# Nanobody variants against a Sulfolobaceae DUF424 protein

The starting design is a nanobody (VHH) that lays its CDR3 across the β-strands of a DUF424 domain-containing protein from Sulfolobaceae. Nothing here has been assayed: all structures and effects on binding are model predictions.

Target sequence: MKVSLNIIRREGYVFVNICEPELIGKTFKEGEVNLVINKEFYEGQEVSLDYAFSLLDEANVVSIVGNKIIEEAVKRGFLKEEGVISIQGVKFAQIYNM

Starting design: EVQLVESGGGLVKPGGSLRLSCAASGFTFSDYIMAWFRQAPGKEREFVSAIRHGGSSKYADSVKGRFTISRDNAKNSLYLQMNSLRAEDTAVYYCAAIRNDINGEPTFYWGQGTLVTVSS

In silico complex, binder last:
């Protein structure tokens, strides 16, 4: 599958944002939580899922939006299920490698 | 209003120790990576150490085994125990709070810094 990959560099930290492309531009709201999948931060190069996953250990912080991406990340052991939140049925998780 | 206030800097001889503190307010402390950075005169700011709210920590190679980072989430406080100090540790030390928010936007908050001088 293809995913959107955006790499943001700030103060020597590397932030990697990964999302399913069809979610870009959408907003999901549940209680006080607003998940806004802003083009500025989430739109980037469309890449294979395997390529995106090859970067997870190199980034300082990874943010992941999308049910298919997160299910596969949990299956491969990059994420634990208890670290995943859902907003209107859309899964979000982060990996902090520091 | 977000505030990070460092303290504990000073003048110390090589081989000595200092303990830095950072008092945080104006944000949910447990949501952030807390970190120490330092900037020596004429150099770029560099990473020293970071700690997650769950207690996992990382260190720059130049300070491993000499420095210990810790946090007290109940007191909204970050600490750096610096042992076996060397002249090259002389710098302004900055407390930082780091996260990527749910919308993918990186956020850094910085303190004003505390000066550490290691001089014989």
């Amino acid at each position: 599958m293809k995913v959107s990959l955006n790499i943001i560099r700030r103060e020597g930290y590397v932030f990697v944002n990964i999302c399913e492309p069809e979610l870009i531009g959408k907003t999901f709201k549940e209680g006080e939580v607003n998940l806004v999948i802003n083009k500025e931060f989430y739109e980037g190069q469309e890449v294979s899922l395997d390529y995106a996953f090859s970067l997870l250990d190199e980034a300082n912080v990874v943010s992941i939006v999308g049910n298919k991406i997160i299910e596969e990340a949990v299956k491969r052991g990059f994420l634990k299920e208890e670290g995943v939140i859902s907003i209107q049925g859309v899964k979000f998780a982060q990996i902090y490698n520091m | 209003e977000v505030q990070l206030v460092e303290s504990g800097g000073g003048l110390v001889k090589p081989g000595g120790s200092l303990r830095l503190s950072c008092a945080a307010s104006g944000f949910t402390f447990s949501d952030y990576i807390m970190a120490w950075f330092r900037q020596a005169p004429g150099k770029e700011r560099e990473f020293v150490s970071a700690i997650r709210h769950g207690g996992s920590s990382k260190y720059a190679d130049s300070v491993k085994g000499r420095f210990t980072i810790s946090r007290d989430n109940a007191k909204n406080s970050l600490y750096l125990q610096m042992n076996s100090l060397r002249a090259e540790d002389t710098a302004v030390y900055y407390c930082a709070a780091i996260r990527n928010d749910i919308n993918g936007e990186p956020t850094f908050y910085w303190g004003q810094g505390t000066l550490v001088t290691v001089s014989s």

Numbering runs sequentially along each chain, without an antibody scheme. CDR3 covers target strand residues including Tyr13, Phe15, Asn17 and Gln94, and reaches the target's helical Phe41 and Tyr42. CDR1 and CDR2 meet the target's C-terminal Tyr96 and Met98, while the framework touches target Glu11 and Tyr13. Every substitution is in the binder, and each variant is compared with the baseline, the best design up to that point.

## Isoleucine 102 to leucine, glycine 104 to alanine

Much weaker binding is computed for this CDR3 pair. In the baseline, Ile102 rests against target Leu35 and Phe92, and the backbones of Ile102 and Gly104 hydrogen-bond to target Tyr42 and Asn17, respectively. The variant cannot be placed reliably. Glycine may allow a close approach or a turn that alanine hinders, but the two effects are not separated.

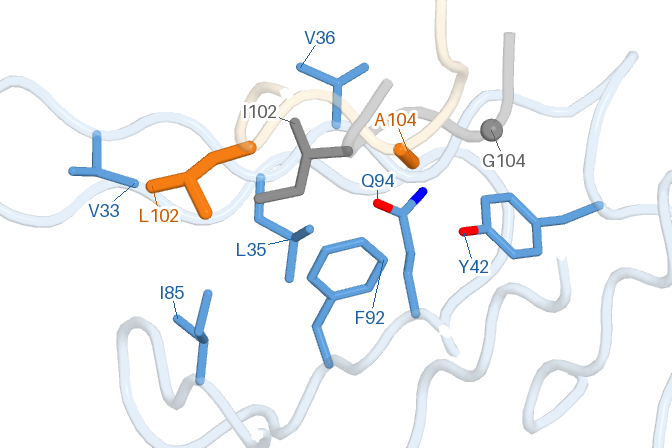
Isoleucine 102 to leucine and glycine 104 to alanine, with old side chains gray, new ones orange, and target residues including Leu35, Tyr42 and Phe92 blue. These views use one predicted model apiece and draw its polar contacts as dashes; the text follows the consensus of the predictions, so the two can differ.

## Serine 57 to tyrosine, arginine 99 to tryptophan

Relative to the baseline, these substitutions make a poorer predicted binder. Ser57 in CDR2 grazes target Met98, and Arg99 in CDR3 grazes target Phe15 and Tyr96. Neither new ring finds a lasting partner. Target Tyr96 gains contact with binder Arg52 but loses its hydrogen bond to the backbone of binder Asn100, suggesting that the added bulk shifts CDR3.

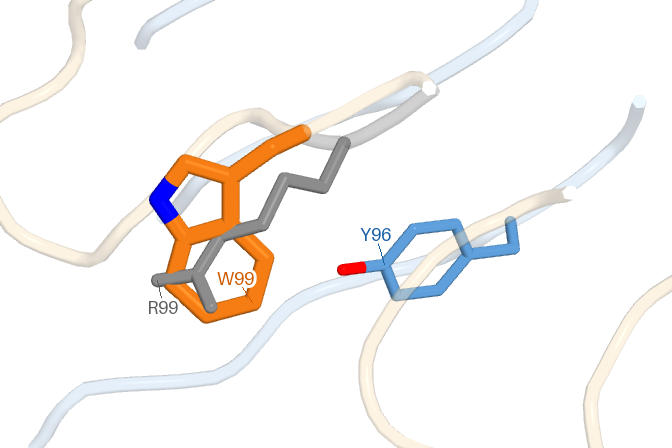
Arginine 99 to tryptophan, shown with target Tyr96.

## Isoleucine 33 to valine

This substitution in CDR1 is predicted to disfavor binding strongly. Valine, one carbon smaller, still lies against target Tyr96 and Met98. Elsewhere, binder Arg52 loses target Met98, binder Ile98 picks it up, and binder Asn100 gains target Val61. Repacking around the target's tail may contribute, though these small shifts do not explain so large a drop.

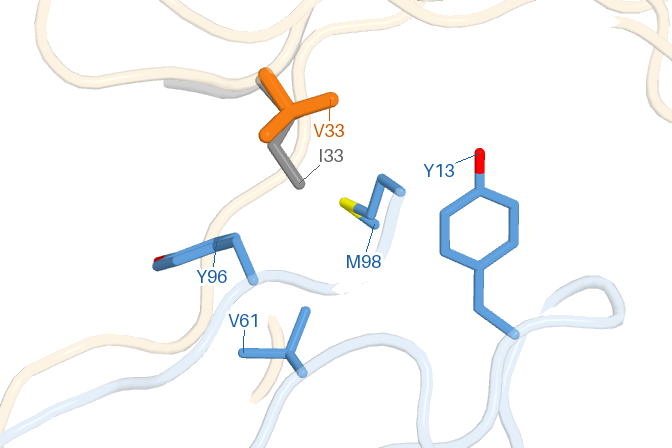
Isoleucine 33 to valine, with target Tyr13, Val61, Tyr96 and Met98.

## Lysine 58 to methionine, asparagine 103 to leucine

Computed binding is far weaker with this pair, and no dependable binding arrangement emerges. In the baseline, Lys58 in CDR2 leans on target Met98, while Asn103 in CDR3 touches target Val36 and hydrogen-bonds to its backbone. A leucine side chain cannot make that bond, a plausible cost, although the methionine may also matter.

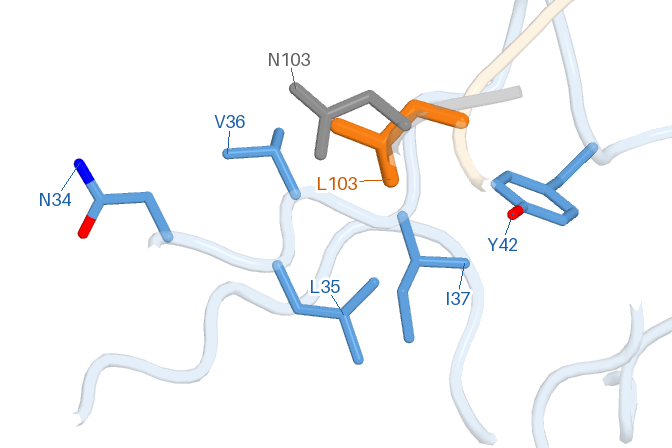
Asparagine 103 to leucine, overlaid on the baseline pose near target Leu35, Val36 and Tyr42.

## Serine 57 to phenylalanine, glycine 104 to tyrosine

The modelled variant is a much poorer binder than the baseline. Rings replace Ser57, which only brushes target Met98, and Gly104, whose backbone bonds to target Asn17. The variant's position on the target is uncertain, so its contacts cannot be read. Crowding at binder position 104 is one possible cause.

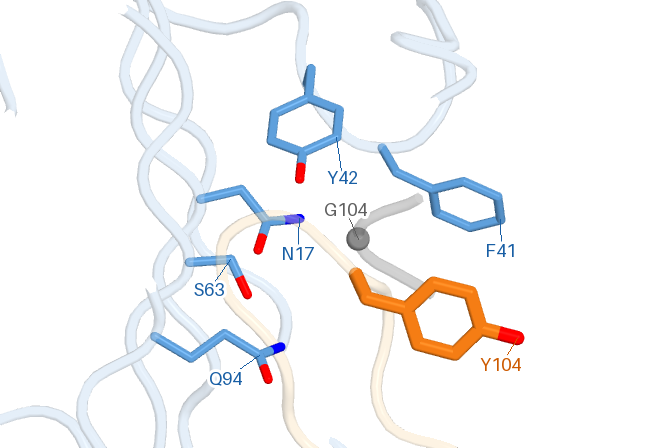
Glycine 104 to tyrosine, overlaid on the baseline pose near target Asn17, Phe41 and Tyr42.

## Isoleucine 51 to valine

This substitution in CDR2 is predicted to favor binding, and Val51 joins the baseline. Both side chains make only glancing contact with target Met98, so the interface offers no clear explanation. The smaller residue may subtly change how CDR2 settles against the nanobody's own core.

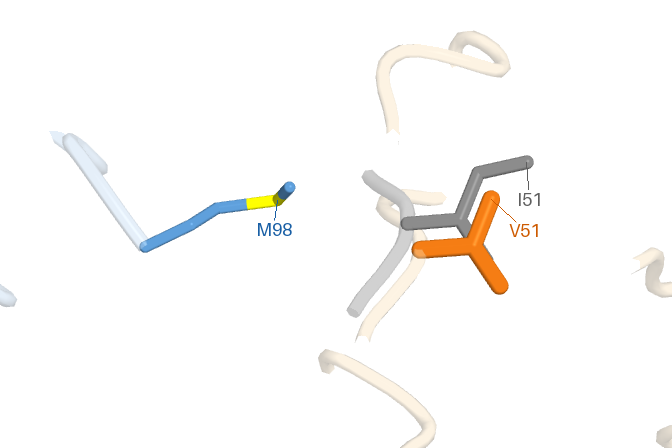
Isoleucine 51 to valine, shown with target Met98.

## Isoleucine 98 to valine, glutamate 105 to tyrosine

Much weaker binding is computed for these CDR3 substitutions. Baseline Ile98 sits against the rings of target Tyr13 and Phe15, and Glu105 lies along target Phe41. The variant has no trustworthy placement. Valine may underfill the aromatic patch, or tyrosine may fit poorly beside the helix.

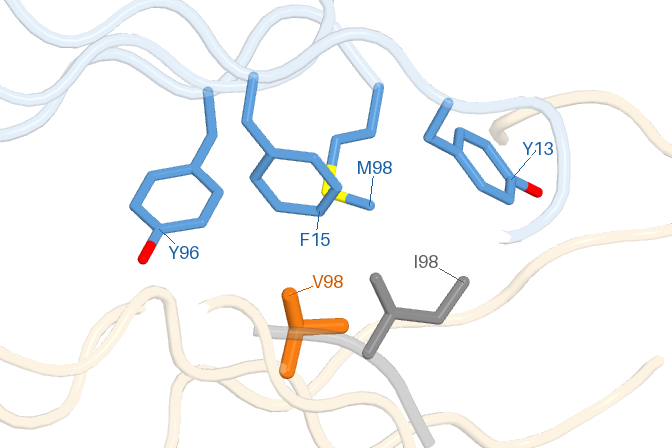
Isoleucine 98 to valine, with target Tyr13, Phe15, Tyr96 and Met98.

## Arginine 99 to tyrosine, aspartate 101 to asparagine

Against the baseline, this CDR3 pair makes a far poorer predicted binder. Tyr99 gives up arginine's faint contact with target Phe15 and Tyr96, while Asn101, like aspartate, skims target Ser63 and Gln94. Binder Arg45 loses a salt bridge to target Glu11. As in the Trp99 variant, target Tyr96 gains binder Arg52 and loses its bond to the backbone of binder Asn100. The repeat suggests that a ring at position 99 displaces the loop, though neither variant isolates it.

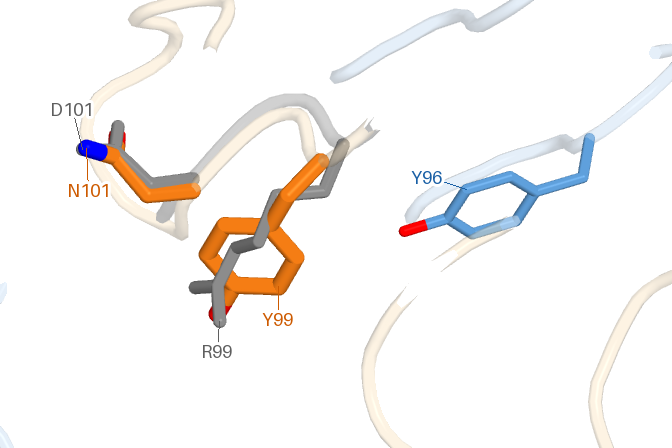
Arginine 99 to tyrosine and aspartate 101 to asparagine, with target Tyr96.

## Histidine 53 to tryptophan, asparagine 100 to leucine

Together, these substitutions in CDR2 and CDR3 are expected to favor binding, and both are carried forward. Leu100 gives up asparagine's side-chain hydrogen bonds to target Asn17 and Ser63. It keeps the backbone bonds to target Gln94 and Tyr96, and extends its packing from target Phe15 and Val61 to Val62 and Ser63.

Burying a nonpolar side chain may be worth more here than hydrogen bonds that must compete with water. Neither histidine nor tryptophan at position 53 holds a consistent target contact in this comparison, but the credit cannot be divided.

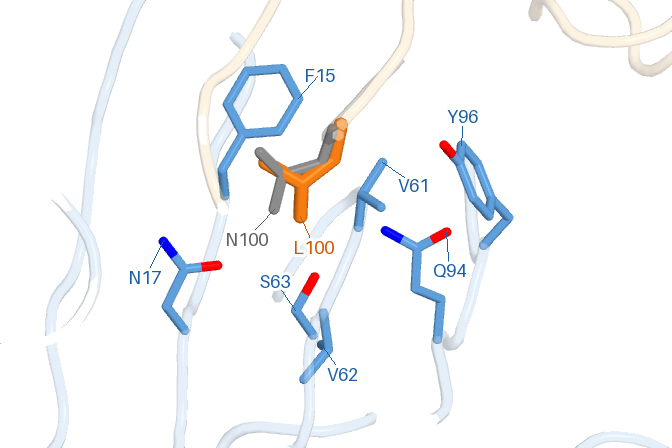
Asparagine 100 to leucine, with target Phe15, Asn17, Val61, Val62 and Ser63.

## Glycine 104 to leucine

Computed binding falls sharply with this single substitution. Baseline Gly104 bonds through its backbone to target Asn17, whereas the leucine variant finds no convincing fit. The same happens in the pairs containing alanine or tyrosine here, which suggests that the loop needs glycine's small size or backbone freedom.

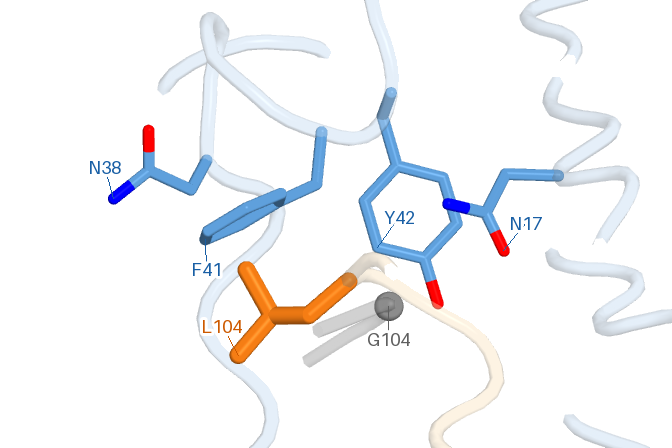
Glycine 104 to leucine, overlaid on the baseline pose near target Asn17, Asn38, Phe41 and Tyr42.

## Leucine 100 to isoleucine

Relative to the baseline, this isomer makes a much poorer predicted binder. Ile100 keeps target Phe15 and Val61 and the backbone hydrogen bonds, but loses target Val62 and Ser63. A new bond from the backbone of binder Asp101 to target Gln94 does not compensate. Shape appears to matter: leucine branches farther from the backbone and seems to fill space that isoleucine misses.

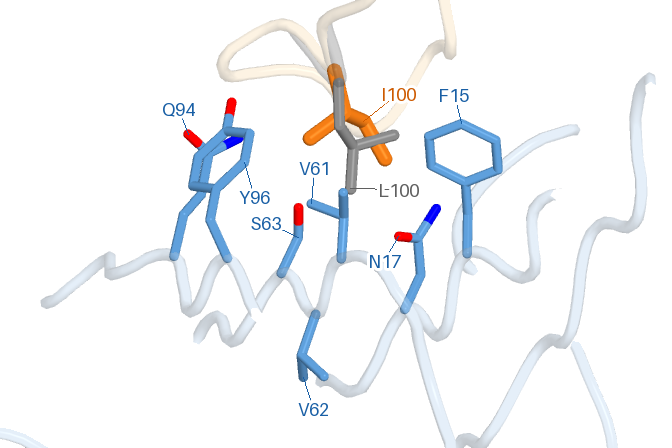
Leucine 100 to isoleucine, with target Phe15, Val61, Val62 and Ser63.

## Isoleucine 33 to valine, glycine 54 to aspartate

This pair in CDR1 and CDR2 is predicted to favor binding and enters the baseline. Val33 retains isoleucine's contacts with target Tyr96 and Met98, and position 54 has no regular target partner before or after, so the contacts leave the gain unexplained. Valine alone is strongly unfavorable in the starting design. The difference could come from Asp54 or from the Val51, Trp53 and Leu100 now present in the binder.

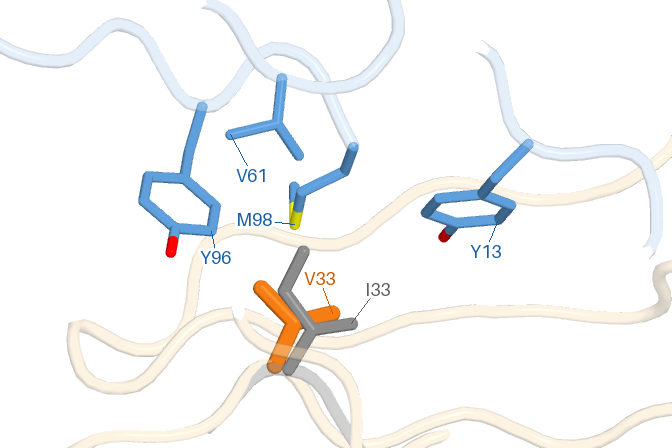
Isoleucine 33 to valine, shown among target Tyr13, Val61, Tyr96 and Met98.

## Leucine 100 to lysine, isoleucine 102 to leucine

Far weaker binding is computed for this variant. Lys100 loses target Val62 but adds hydrogen bonds to target Asn17 and Ser63 and to the backbone of target Val16 and Val61. Leu102 keeps target Phe92 and the bond to Tyr42, but lets go of Leu35. Stripping water from lysine's charge, with no acidic partner, may cost more than the new bonds return.

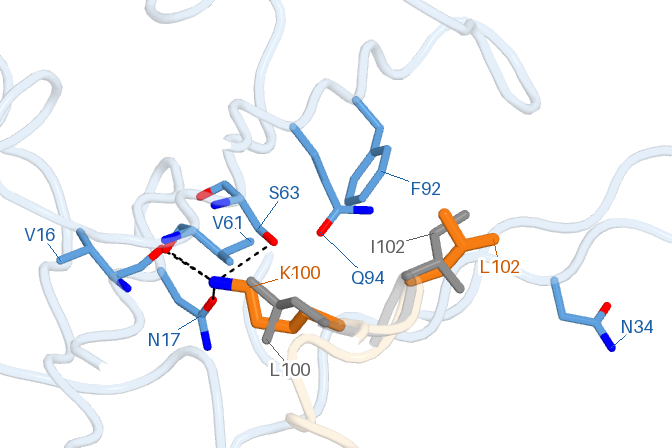
Leucine 100 to lysine and isoleucine 102 to leucine, with target Val16, Asn17, Val61, Ser63 and Phe92.

## Serine 56 to glycine, glutamate 105 to lysine

The modelled variant binds about as well as the baseline and is not adopted. Position 56 in CDR2 stays at the fringe of target Met98, and Lys105 lies on target Phe41 as glutamate does. Tolerance of the reversed charge suggests that this contact uses the side chain's hydrocarbon stem.

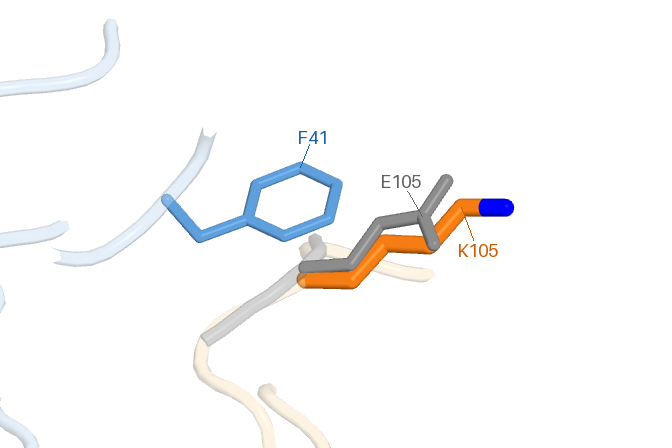
Glutamate 105 to lysine, shown with target Phe41.

## Tryptophan 53 to tyrosine

This substitution in CDR2 is expected to disfavor binding heavily. In the current baseline, Trp53 has come to rest against target Tyr96, while Tyr53 makes no persistent contact. The larger indole ring probably spans a gap that tyrosine cannot.

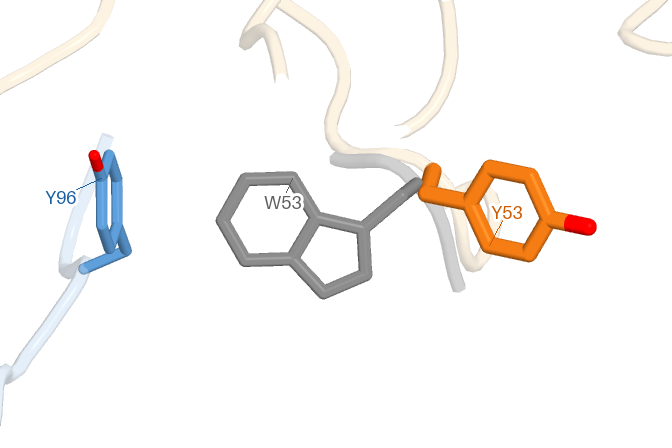
Tryptophan 53 to tyrosine, shown with target Tyr96.

## Valine 33 to alanine, isoleucine 102 to threonine

Computed binding is much weaker for this pair. Ala33 keeps target Met98 but no longer reaches Tyr96. Thr102 keeps target Phe92 and the backbone bond to target Tyr42, but loses Leu35. Next door, binder Asn103 loses both its packing and its hydrogen bond with target Val36. Removing nonpolar bulk appears to loosen both sites, with each one's share unknown.

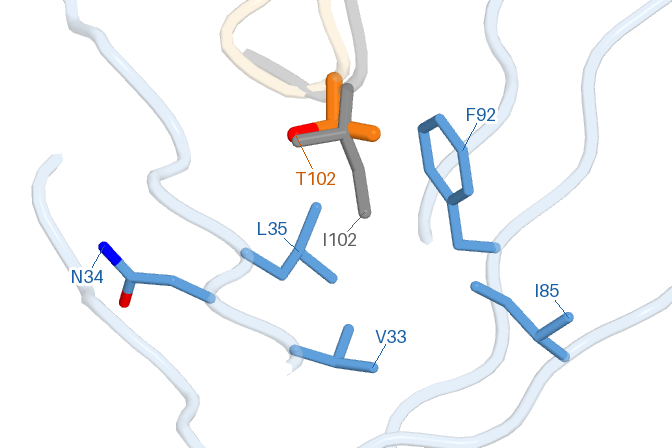
Isoleucine 102 to threonine, with target Val33, Leu35, Ile85 and Phe92.

## Isoleucine 102 to leucine, glutamate 105 to lysine

These substitutions make a roughly equivalent predicted binder, and the baseline stands. Leu102 loses target Leu35 while keeping Phe92 and the bond to Tyr42. Lys105 stays on target Phe41, which binder Pro106 now also touches. Leucine thus seems tolerable at position 102, pointing to Ala104 and Lys100 as the likelier liabilities in its earlier pairings.

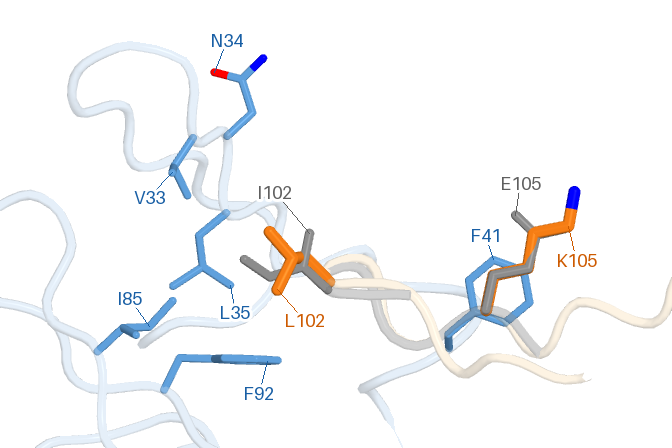
Isoleucine 102 to leucine and glutamate 105 to lysine, with target Leu35, Phe41 and Phe92.

## The resulting design

The best design combines isoleucine 33 to valine, isoleucine 51 to valine, histidine 53 to tryptophan, glycine 54 to aspartate and asparagine 100 to leucine. It is predicted to bind far better than the starting design, and its interface is modelled with confidence.

Final sequence: EVQLVESGGGLVKPGGSLRLSCAASGFTFSDYVMAWFRQAPGKEREFVSAVRWDGSSKYADSVKGRFTISRDNAKNSLYLQMNSLRAEDTAVYYCAAIRLDINGEPTFYWGQGTLVTVSS

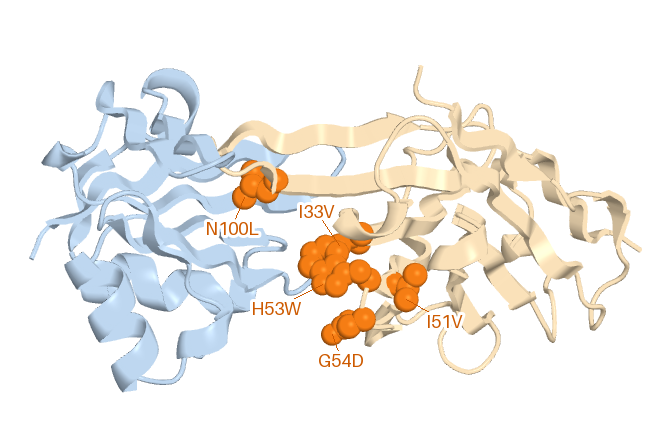
The whole final complex, with the target pale blue, the binder pale orange and side chains that differ from the start as orange spheres.

## What the target wants from a binder

The predictions favor a CDR3 that pairs backbone hydrogen bonds with closely fitted nonpolar side chains. Leucine suits binder position 100, against target Phe15 and Val61 through Ser63, and glycine suits position 104, beside target Asn17. Position 102 prefers isoleucine or apparently leucine against target Phe92, while position 105 accepts either glutamate or lysine. Binder Ile98 and Asn103 look worth keeping, although each is changed only in a pair. Binder Pro106, Phe108 and the framework contacts cover the target's Ile8 to Phe15 stretch, but are never varied.

At target Tyr96 and Met98, the predictions favor binder Trp53 and a branched aliphatic residue at position 33, with valine supported only alongside the other final substitutions. They argue against a side chain at binder position 104, isoleucine at 100 and tyrosine at 53. On the less direct evidence of paired substitutions, they also discourage a buried charge at 100, aromatic rings at 57 or 99, and shrinking positions 33 and 102 to alanine and threonine.